# A minibinder against a Loigolactobacillus AraC-type domain

The starting design was a helical, 93-residue minibinder set against the strands and loops of an AraC-type arabinose-binding/dimerisation domain-containing protein from Loigolactobacillus. All structures and outcomes here are computed predictions, untested by experiment.

Target sequence: MKILLANDRLDTQAEPLLKEKKQVITHLHLAGQTVIPMQKSAMTVTVVPVHGRVVFATANDKTEIYPGKVVVMLPNEAHRLEALEDSDVIMIHYKLAE

Starting design: SSSYFKKYRNDPAYRLALSLYLKMYKELKEAKENGDKKKFKKILRKYKKIAKKNAKRLGRFYPSFYLAVQTVDEDDVDIDVIIENLSNFLKQQ

Predicted structure:
Amino acid sequence: MKILLANDRLDTQAEPLLKEKKQVITHLHLAGQTVIPMQKSAMTVTVVPVHGRVVFATANDKTEIYPGKVVVMLPNEAHRLEALEDSDVIMIHYKLAE
Amino acid sequence: SSSYFKKYRNDPAYRLALSLYLKMYKELKEAKENGDKKKFKKILRKYKKIAKKNAKRLGRFYPSFYLAVQTVDEDDVDIDVIIENLSNFLKQQ
Repeated sequence: MKILLANDRLDTQAEPLLKEKKQVITHLHLAGQTVIPMQKSAMTVTVVPVHGRVVFATANDKTEIYPGKVVVMLPNEAHRLEALEDSDVIMIHYKLAE
Repeated sequence: SSSYFKKYRNDPAYRLALSLYLKMYKELKEAKENGDKKKFKKILRKYKKIAKKNAKRLGRFYPSFYLAVQTVDEDDVDIDVIIENLSNFLKQQ
């Protein structure tokens, strides 16, 4: 069992929680109005908001996410994030087993 | 995605981020072509340090650069396409 703790007073915009070959977990602390530009990944990406409210957008879809509402992105789906208020999200990049 | 990139096209912080991406991917390409996995990882650590040193200048683009460095995998990255796209973008002003 590995226990990963996000710094609830992170004053940088990002910290690593886990980095392995098949799984990378990152905590982002986004001040309100922060925009993460459109990006994509070769991995599956799960975005878990733990505080605040974030717009999550693809080329064709847009939704707000907040604690309890999670988004999963397929490999190579372009996406961006925009924090509507001070927010904390856990970004989980991972490879699914075949 | 083109209208989004047009918004930031002339932003100095964005252009700094793209120039750092281009430098990193050129170094990663050489390491990958030589099969030097240790050098590949060393380059990623180097650019993580460079990103931290430049975090203020990168501003809102620091998290996206940080995520890219954290998640790059030599087995599934198309480095040649990335270098071409970055080079073409940076030539425009």

Binder helix 4 supplied most of the interface. Its Pro63 lay against target Gln13 and Ile36, Tyr66 against target Ala14, Glu15 and Thr26, and Leu67 against target Thr26, Leu28 and Met91. On helix 1, Tyr4 met target Val35, Pro37 and Arg80, while binder loop residues Asp73 and Asp76 formed salt bridges with target Lys95. Each design was made from, and compared with, the best one so far, called the reference.

## F61W+D73Y

Predicted engagement of the target by the F61W+D73Y design waned. Binder Phe61 had rested on target Pro37, and binder Asp73 had paired with target Lys95. The swaps enlarged one ring and removed a complementary charge, and either could explain why no reliable pose emerged.

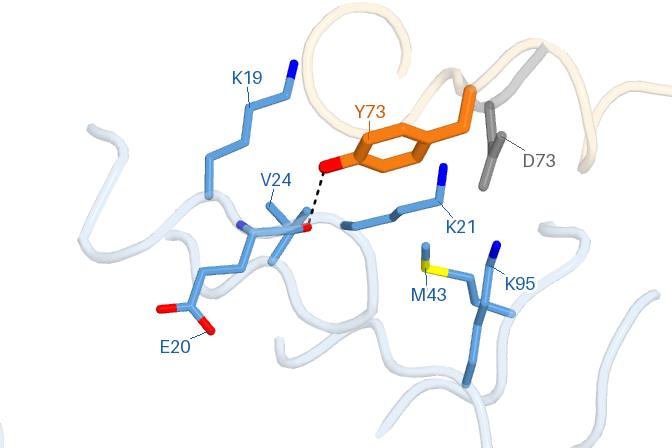
D73Y, with the old side chain gray, the new one orange, and target residues including Lys21, Val24 and Lys95 blue. These views use one predicted model apiece and draw its polar contacts as dashes; a bond that most other predictions lack is treated as absent in the text.

## A17M+K26E+Q70F

With A17M+K26E+Q70F, the result was a looser predicted binder than the reference. Neither helix 2 position, 17 or 26, had held a steady contact, whereas binder Gln70 had made a backbone hydrogen bond to target Lys19. A phenyl ring may fit poorly there, but the pose was too uncertain to tell.

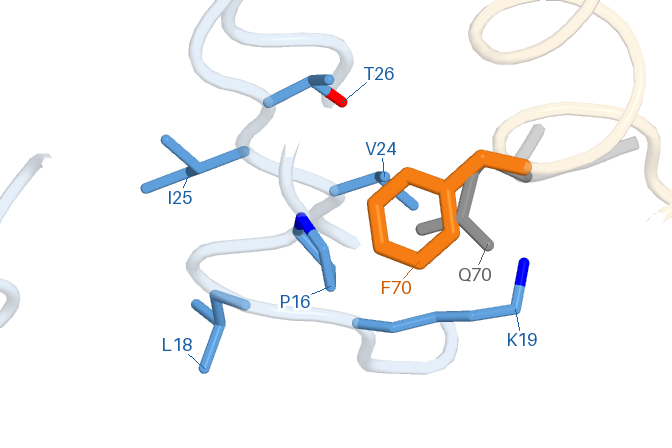
Q70F near target Pro16, Lys19, Val24 and Thr26.

## F5L+Y66F+D75R

Consider F5L+Y66F+D75R, which worsened modelled binding. Of these binder residues, only Tyr66 had been well seated on the target; Phe5 had grazed target Met38, and loop residue Asp75 had no steady partner. The design found no dependable placement, so the lost hydroxyl, smaller side chain and reversed charge all remained suspects.

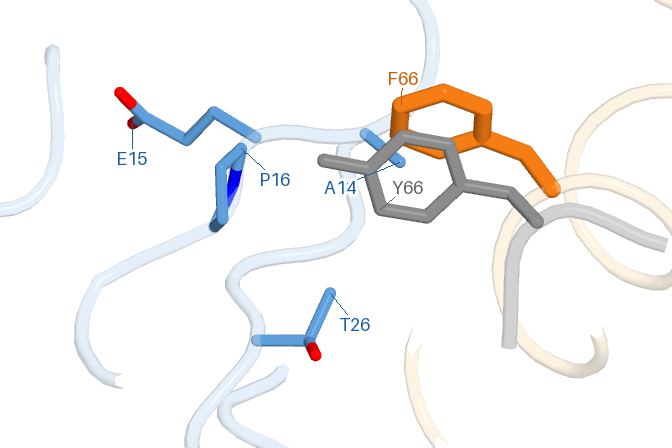
Y66F beside target Ala14, Glu15, Pro16 and Thr26.

## Y4F+F5H+L67M

Computationally, the binder carrying Y4F+F5H+L67M bound comparably to the reference. Its Phe4 kept target Val35 and Pro37 but lost Arg80, and its His5 had no steady contact. Binder Met67 kept target Leu28 and Met91 but lost Thr26. Similar hydrophobic side chains apparently preserved the main packing. The starting design stayed the reference.

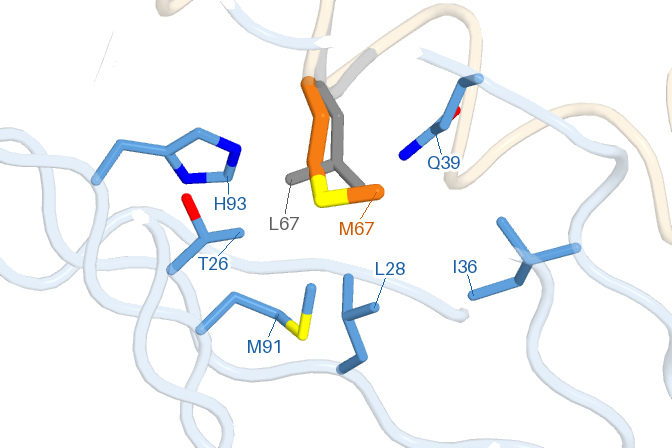
L67M among target Thr26, Leu28, Ile36 and Met91.

## I79P

Predicted engagement by the I79P design intensified greatly. Position 79, in binder helix 5, had no steady target contact before or after, but the pose shifted. Binder Tyr4, Phe5 and Ala55 gained target Thr34, Pro37 and Thr12, respectively, while binder Tyr4, Gly59 and Leu67 let go of target Pro37, Gln13 and Thr26. Proline restricts the backbone and may have changed how the helices settled. This design became the reference.

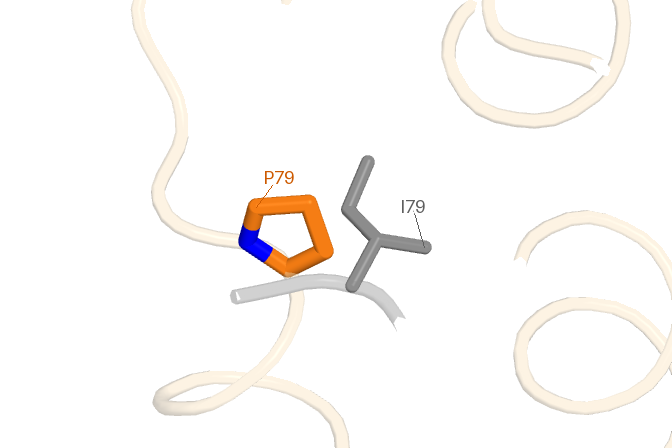
I79P, with no target residue close enough to be drawn.

## T71Y

The swap evaluated next, T71Y, gave a far looser predicted binder than the reference. Binder Thr71 had fitted against target Val24 and His93, both in strands. No reliable pose was found with tyrosine, suggesting that this spot lacked room for a large, rigid ring.

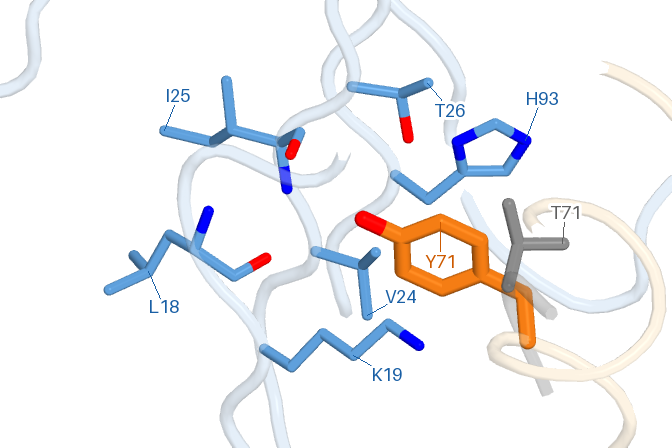
T71Y laid onto the reference pose, near target Val24, Thr26 and His93.

## P63K+Y66I

Take P63K+Y66I, which sharply worsened predicted binding. Binder Pro63 had nestled against target Gln13, Leu30 and Ile36, and binder Tyr66 had covered target Ala14, Pro16 and Thr26. The complex became uncertain. Lysine brought a charge to a largely nonpolar patch and isoleucine lacked the broad aromatic face, so both swaps plausibly hurt.

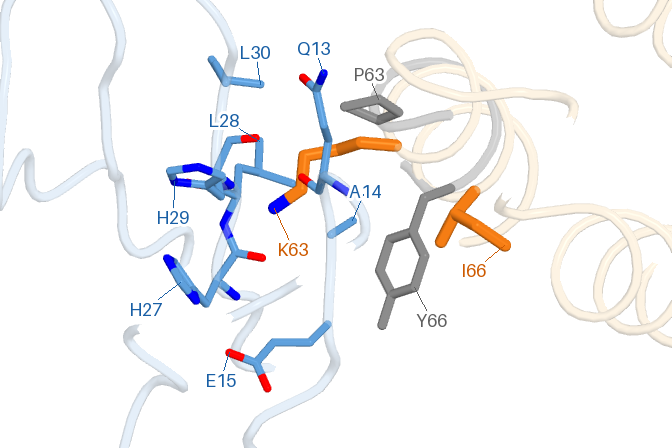
P63K+Y66I laid onto the reference pose, near target Gln13, Ala14, Leu28 and Leu30.

## F89M

Computationally, the F89M design bound much less favorably than the reference. Phe89, on binder helix 5, had leaned on target Pro37, whereas methionine made no lasting contact. The pose shifted: binder Tyr4, Phe5 and Ala55 lost the contacts gained with I79P, and new ones formed with target Gln13 and Thr34. Aromatic rings stack well on proline, and this pairing may have anchored the binder's orientation.

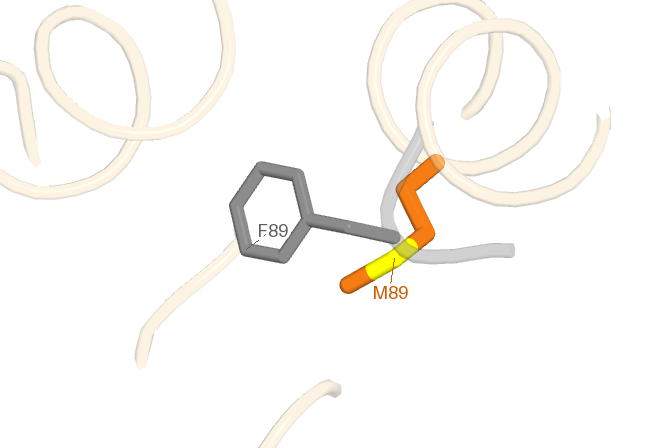
F89M, with the old binder laid onto the new pose and no target residue near enough to draw.

## A68P

Modelled engagement by the A68P design waned. Both alanine and proline only brushed target Gln39, but binder Ser64 lost its contact with target Ile36. Proline cannot donate a backbone hydrogen bond, so it probably distorted helix 4, the main binding helix.

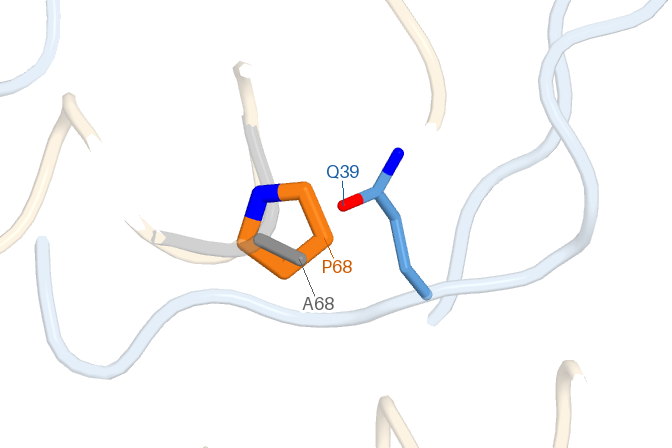
A68P beside target Gln39.

## F5E+Y66F+A68G

The F5E+Y66F+A68G design was predicted to be a much looser binder than the reference. None of the new residues held a steady contact, so position 5 gave up target Pro37 and position 66 gave up target Ala14, Pro16 and Thr26. Binder Pro63 also left target Ile36. Glutamate is a poor partner for a proline ring and glycine can loosen a helix, though no swap could be singled out.

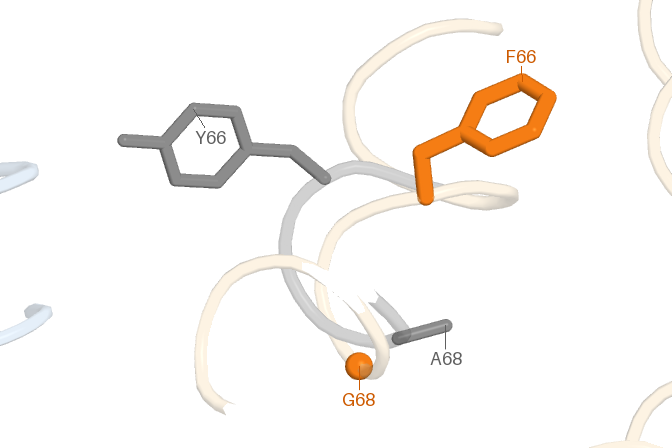
Y66F+A68G, with the old binder laid onto the new pose and no target residue within drawing range.

## K56V+Y62F+Y66G

Consider K56V+Y62F+Y66G, which greatly worsened computed binding. Lys56, on binder helix 3, had formed a salt bridge with target Asp11, and binder Tyr62 had lain on target Thr12 and Ala14. Removing that charge, a hydroxyl and the whole side chain of binder Tyr66 likely stripped too much from one region, and no credible pose remained.

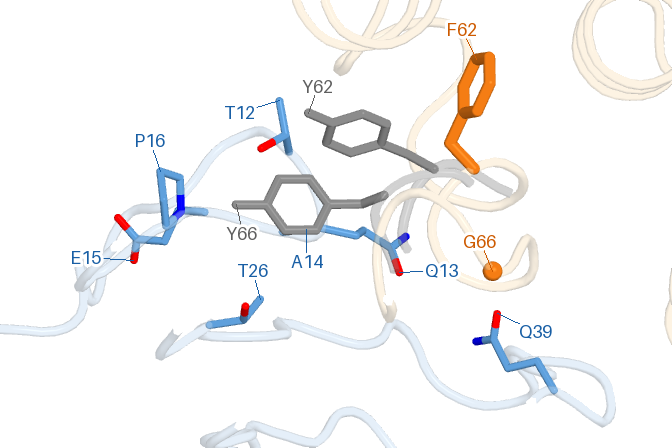
Y62F+Y66G laid onto the reference pose, near target Thr12, Ala14, Pro16 and Thr26.

## S1D+K32Y+Q70G

Computationally, the binder carrying S1D+K32Y+Q70G bound favorably compared with the reference. Binder Ser1 had only skimmed target Val35 and Arg80; aspartate lay against target Pro37 and formed a salt bridge with Arg80. Binder Gly70 kept a hydrogen bond to target Lys19, through the backbone, and binder position 32 stayed out of the interface.

Elsewhere, binder Ala68 gained a backbone hydrogen bond to target Gln39, binder Asp76 traded target Lys95 for packing against Lys21, and binder Lys48 neared the like charge of target Lys19. The new salt bridge was a plausible cause of the gain, but was never isolated. All three swaps were carried forward.

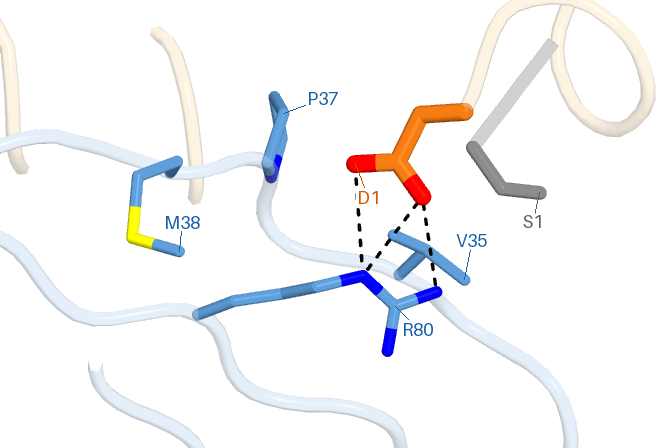
S1D near target Val35, Pro37, Met38 and Arg80.

## A55H+L67H

Predicted engagement by the A55H+L67H design fell steeply. Binder position 55 still touched target Thr12. Binder His67 kept target Ile36 but left Leu28 and Met91, instead meeting target Gln39 and hydrogen bonding to target His79. Binder Lys56 also lost packing with target Asp11. The new polar contacts seemed a poor exchange for leucine's hydrophobic fit.

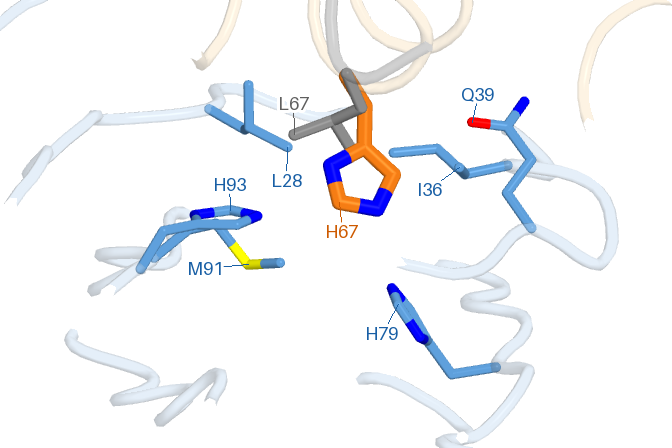
L67H among target Leu28, Ile36, Gln39, His79 and Met91.

## Y4M+Y62K+L67E

With Y4M+Y62K+L67E, the result was a far looser predicted binder than the reference. Binder Tyr4 had hydrogen bonded to the backbone of target Val35, and binder Tyr62 had covered target Thr12 and Ala14. Both rings were gone, and the design could not be placed with confidence. Burying glutamate against target Leu28, Ile36 and Met91 would probably be costly as well.

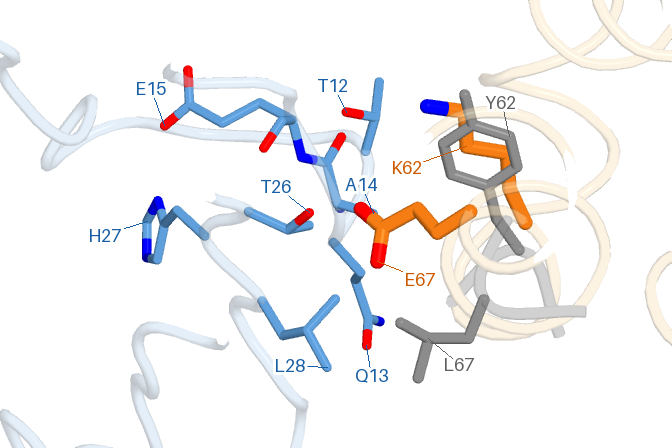
Y62K+L67E laid onto the reference pose, near target Thr12, Ala14, Thr26 and Leu28.

## Y4F+F5R+K56R

Take Y4F+F5R+K56R, which worsened predicted binding. Binder Arg56 preserved the salt bridge with target Asp11. Binder Phe4 still touched target Val35 but lost the hydrogen bond, binder Arg5 left target Pro37, and binder Asp1 lost packing with target Pro37 and Arg80. The damage appeared to centre on the binder's N-terminal end, although Y4F had been tolerated in an earlier combination.

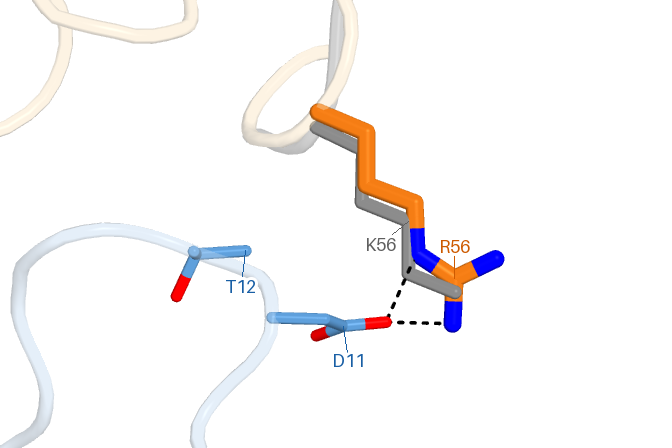
K56R beside target Asp11 and Thr12.

## Y62G+T71I

Computationally, the Y62G+T71I design bound unfavorably compared with the reference. Binder Ile71 reached target Val24 as well as His93, but binder Gly62 lost target Thr12 and Ala14, and binder Lys56 parted from target Asp11. Losing the ring and the salt bridge may have outweighed the added packing.

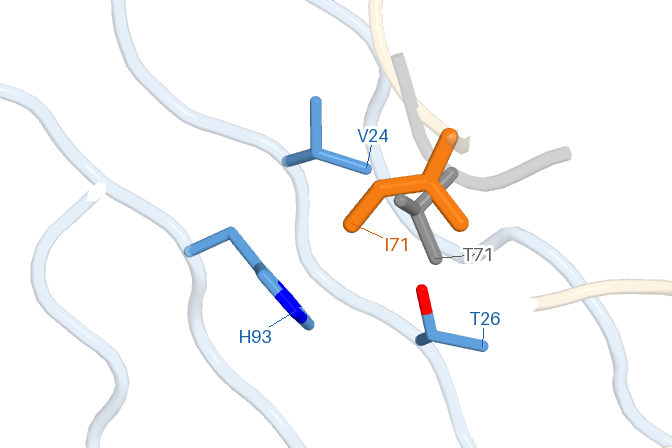
T71I near target Val24, Thr26 and His93.

## A51I+A68I

Predicted engagement by the A51I+A68I design intensified. Binder Ile68 rested against target Gln39, replacing alanine's backbone hydrogen bond with packing. Binder Asp76 regained its salt bridge with target Lys95, while binder Arg60 and Ser64 lost contacts with target Gly32 and Ile36, respectively. Ile51, in binder helix 3, had no steady target contact, so any contribution was presumably indirect. Neither swap was tried alone, and both entered the reference.

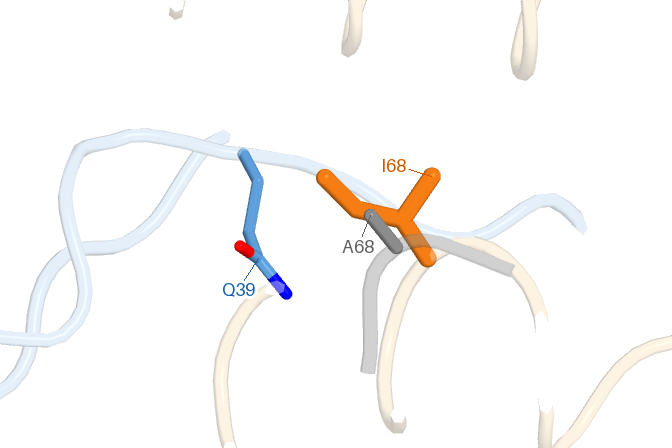
A68I beside target Gln39.

## Y4S+Y66L+E84I

The Y4S+Y66L+E84I design was a looser predicted binder than the reference. Binder Ser4 lost target Val35, and binder Leu66 kept target Ala14 and Pro16 but exchanged Thr26 for Glu15. On helix 5, Ile84 still touched target Lys40 but could not form glutamate's salt bridge. New packing by binder Phe5, Pro63 and Leu67 apparently did not make up the difference.

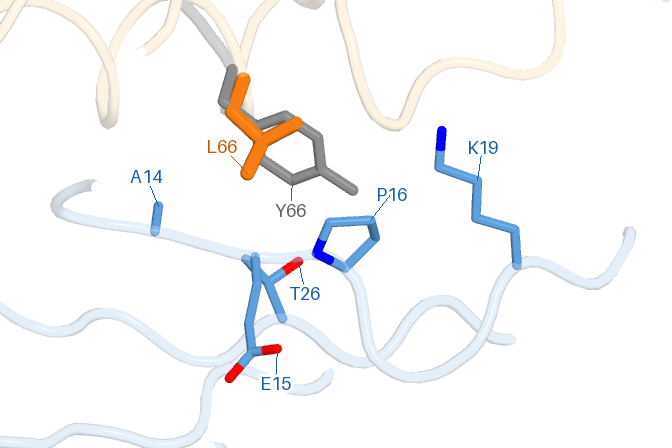
Y66L near target Ala14, Glu15, Pro16 and Thr26.

## S1D+K32Y+A51I+A68I+Q70G+I79P

The best design overall combined I79P, S1D+K32Y+Q70G and A51I+A68I. It had a confidently modelled interface and was predicted to bind far better than the start.

Final design: DSSYFKKYRNDPAYRLALSLYLKMYKELKEAYENGDKKKFKKILRKYKKIIKKNAKRLGRFYPSFYLIVGTVDEDDVDPDVIIENLSNFLKQQ

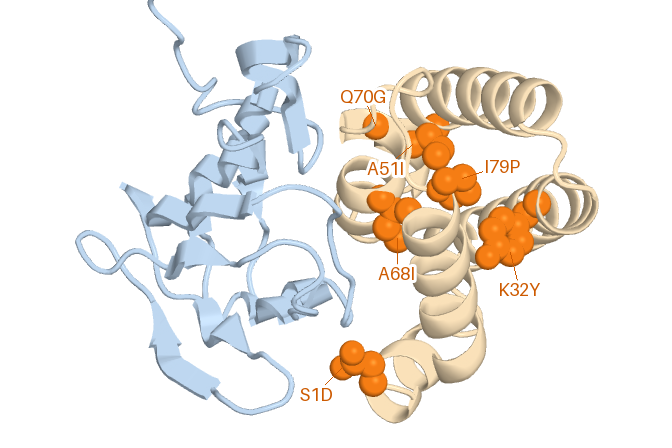
The final complex, with the target pale blue, the binder pale orange and side chains that differ from the start as orange spheres.

## What the predictions favored

The predictions favored an intact helix 4 with nonpolar and aromatic side chains facing the target. Binder Pro63 and Leu67 covered the patch formed by target Leu28, Leu30, Ile36 and Met91, with methionine tolerated at 67 in one combination. Binder Tyr62 and Tyr66 flanked target Ala14, and every design that replaced either fared worse, though always alongside other swaps. Isoleucine at 68, glycine at 70 and a compact threonine at 71 completed that face.

Around it, the models preferred binder Tyr4 on target Val35 and the rings of binder Phe5 and Phe89 on target Pro37. Complementary charges lined the rim: binder Asp1, Lys56, Asp76 and Glu84 paired with target Arg80, Asp11, Lys95 and Lys40, respectively. Proline at binder position 79 gave the largest predicted gain without any steady contact of its own.

The predictions argued against proline at binder position 68, tyrosine at 71 and methionine at 89, each tried alone. Less directly, they disfavored polar or charged side chains at 63 and 67, and swaps that removed interface rings or the charges at the rim.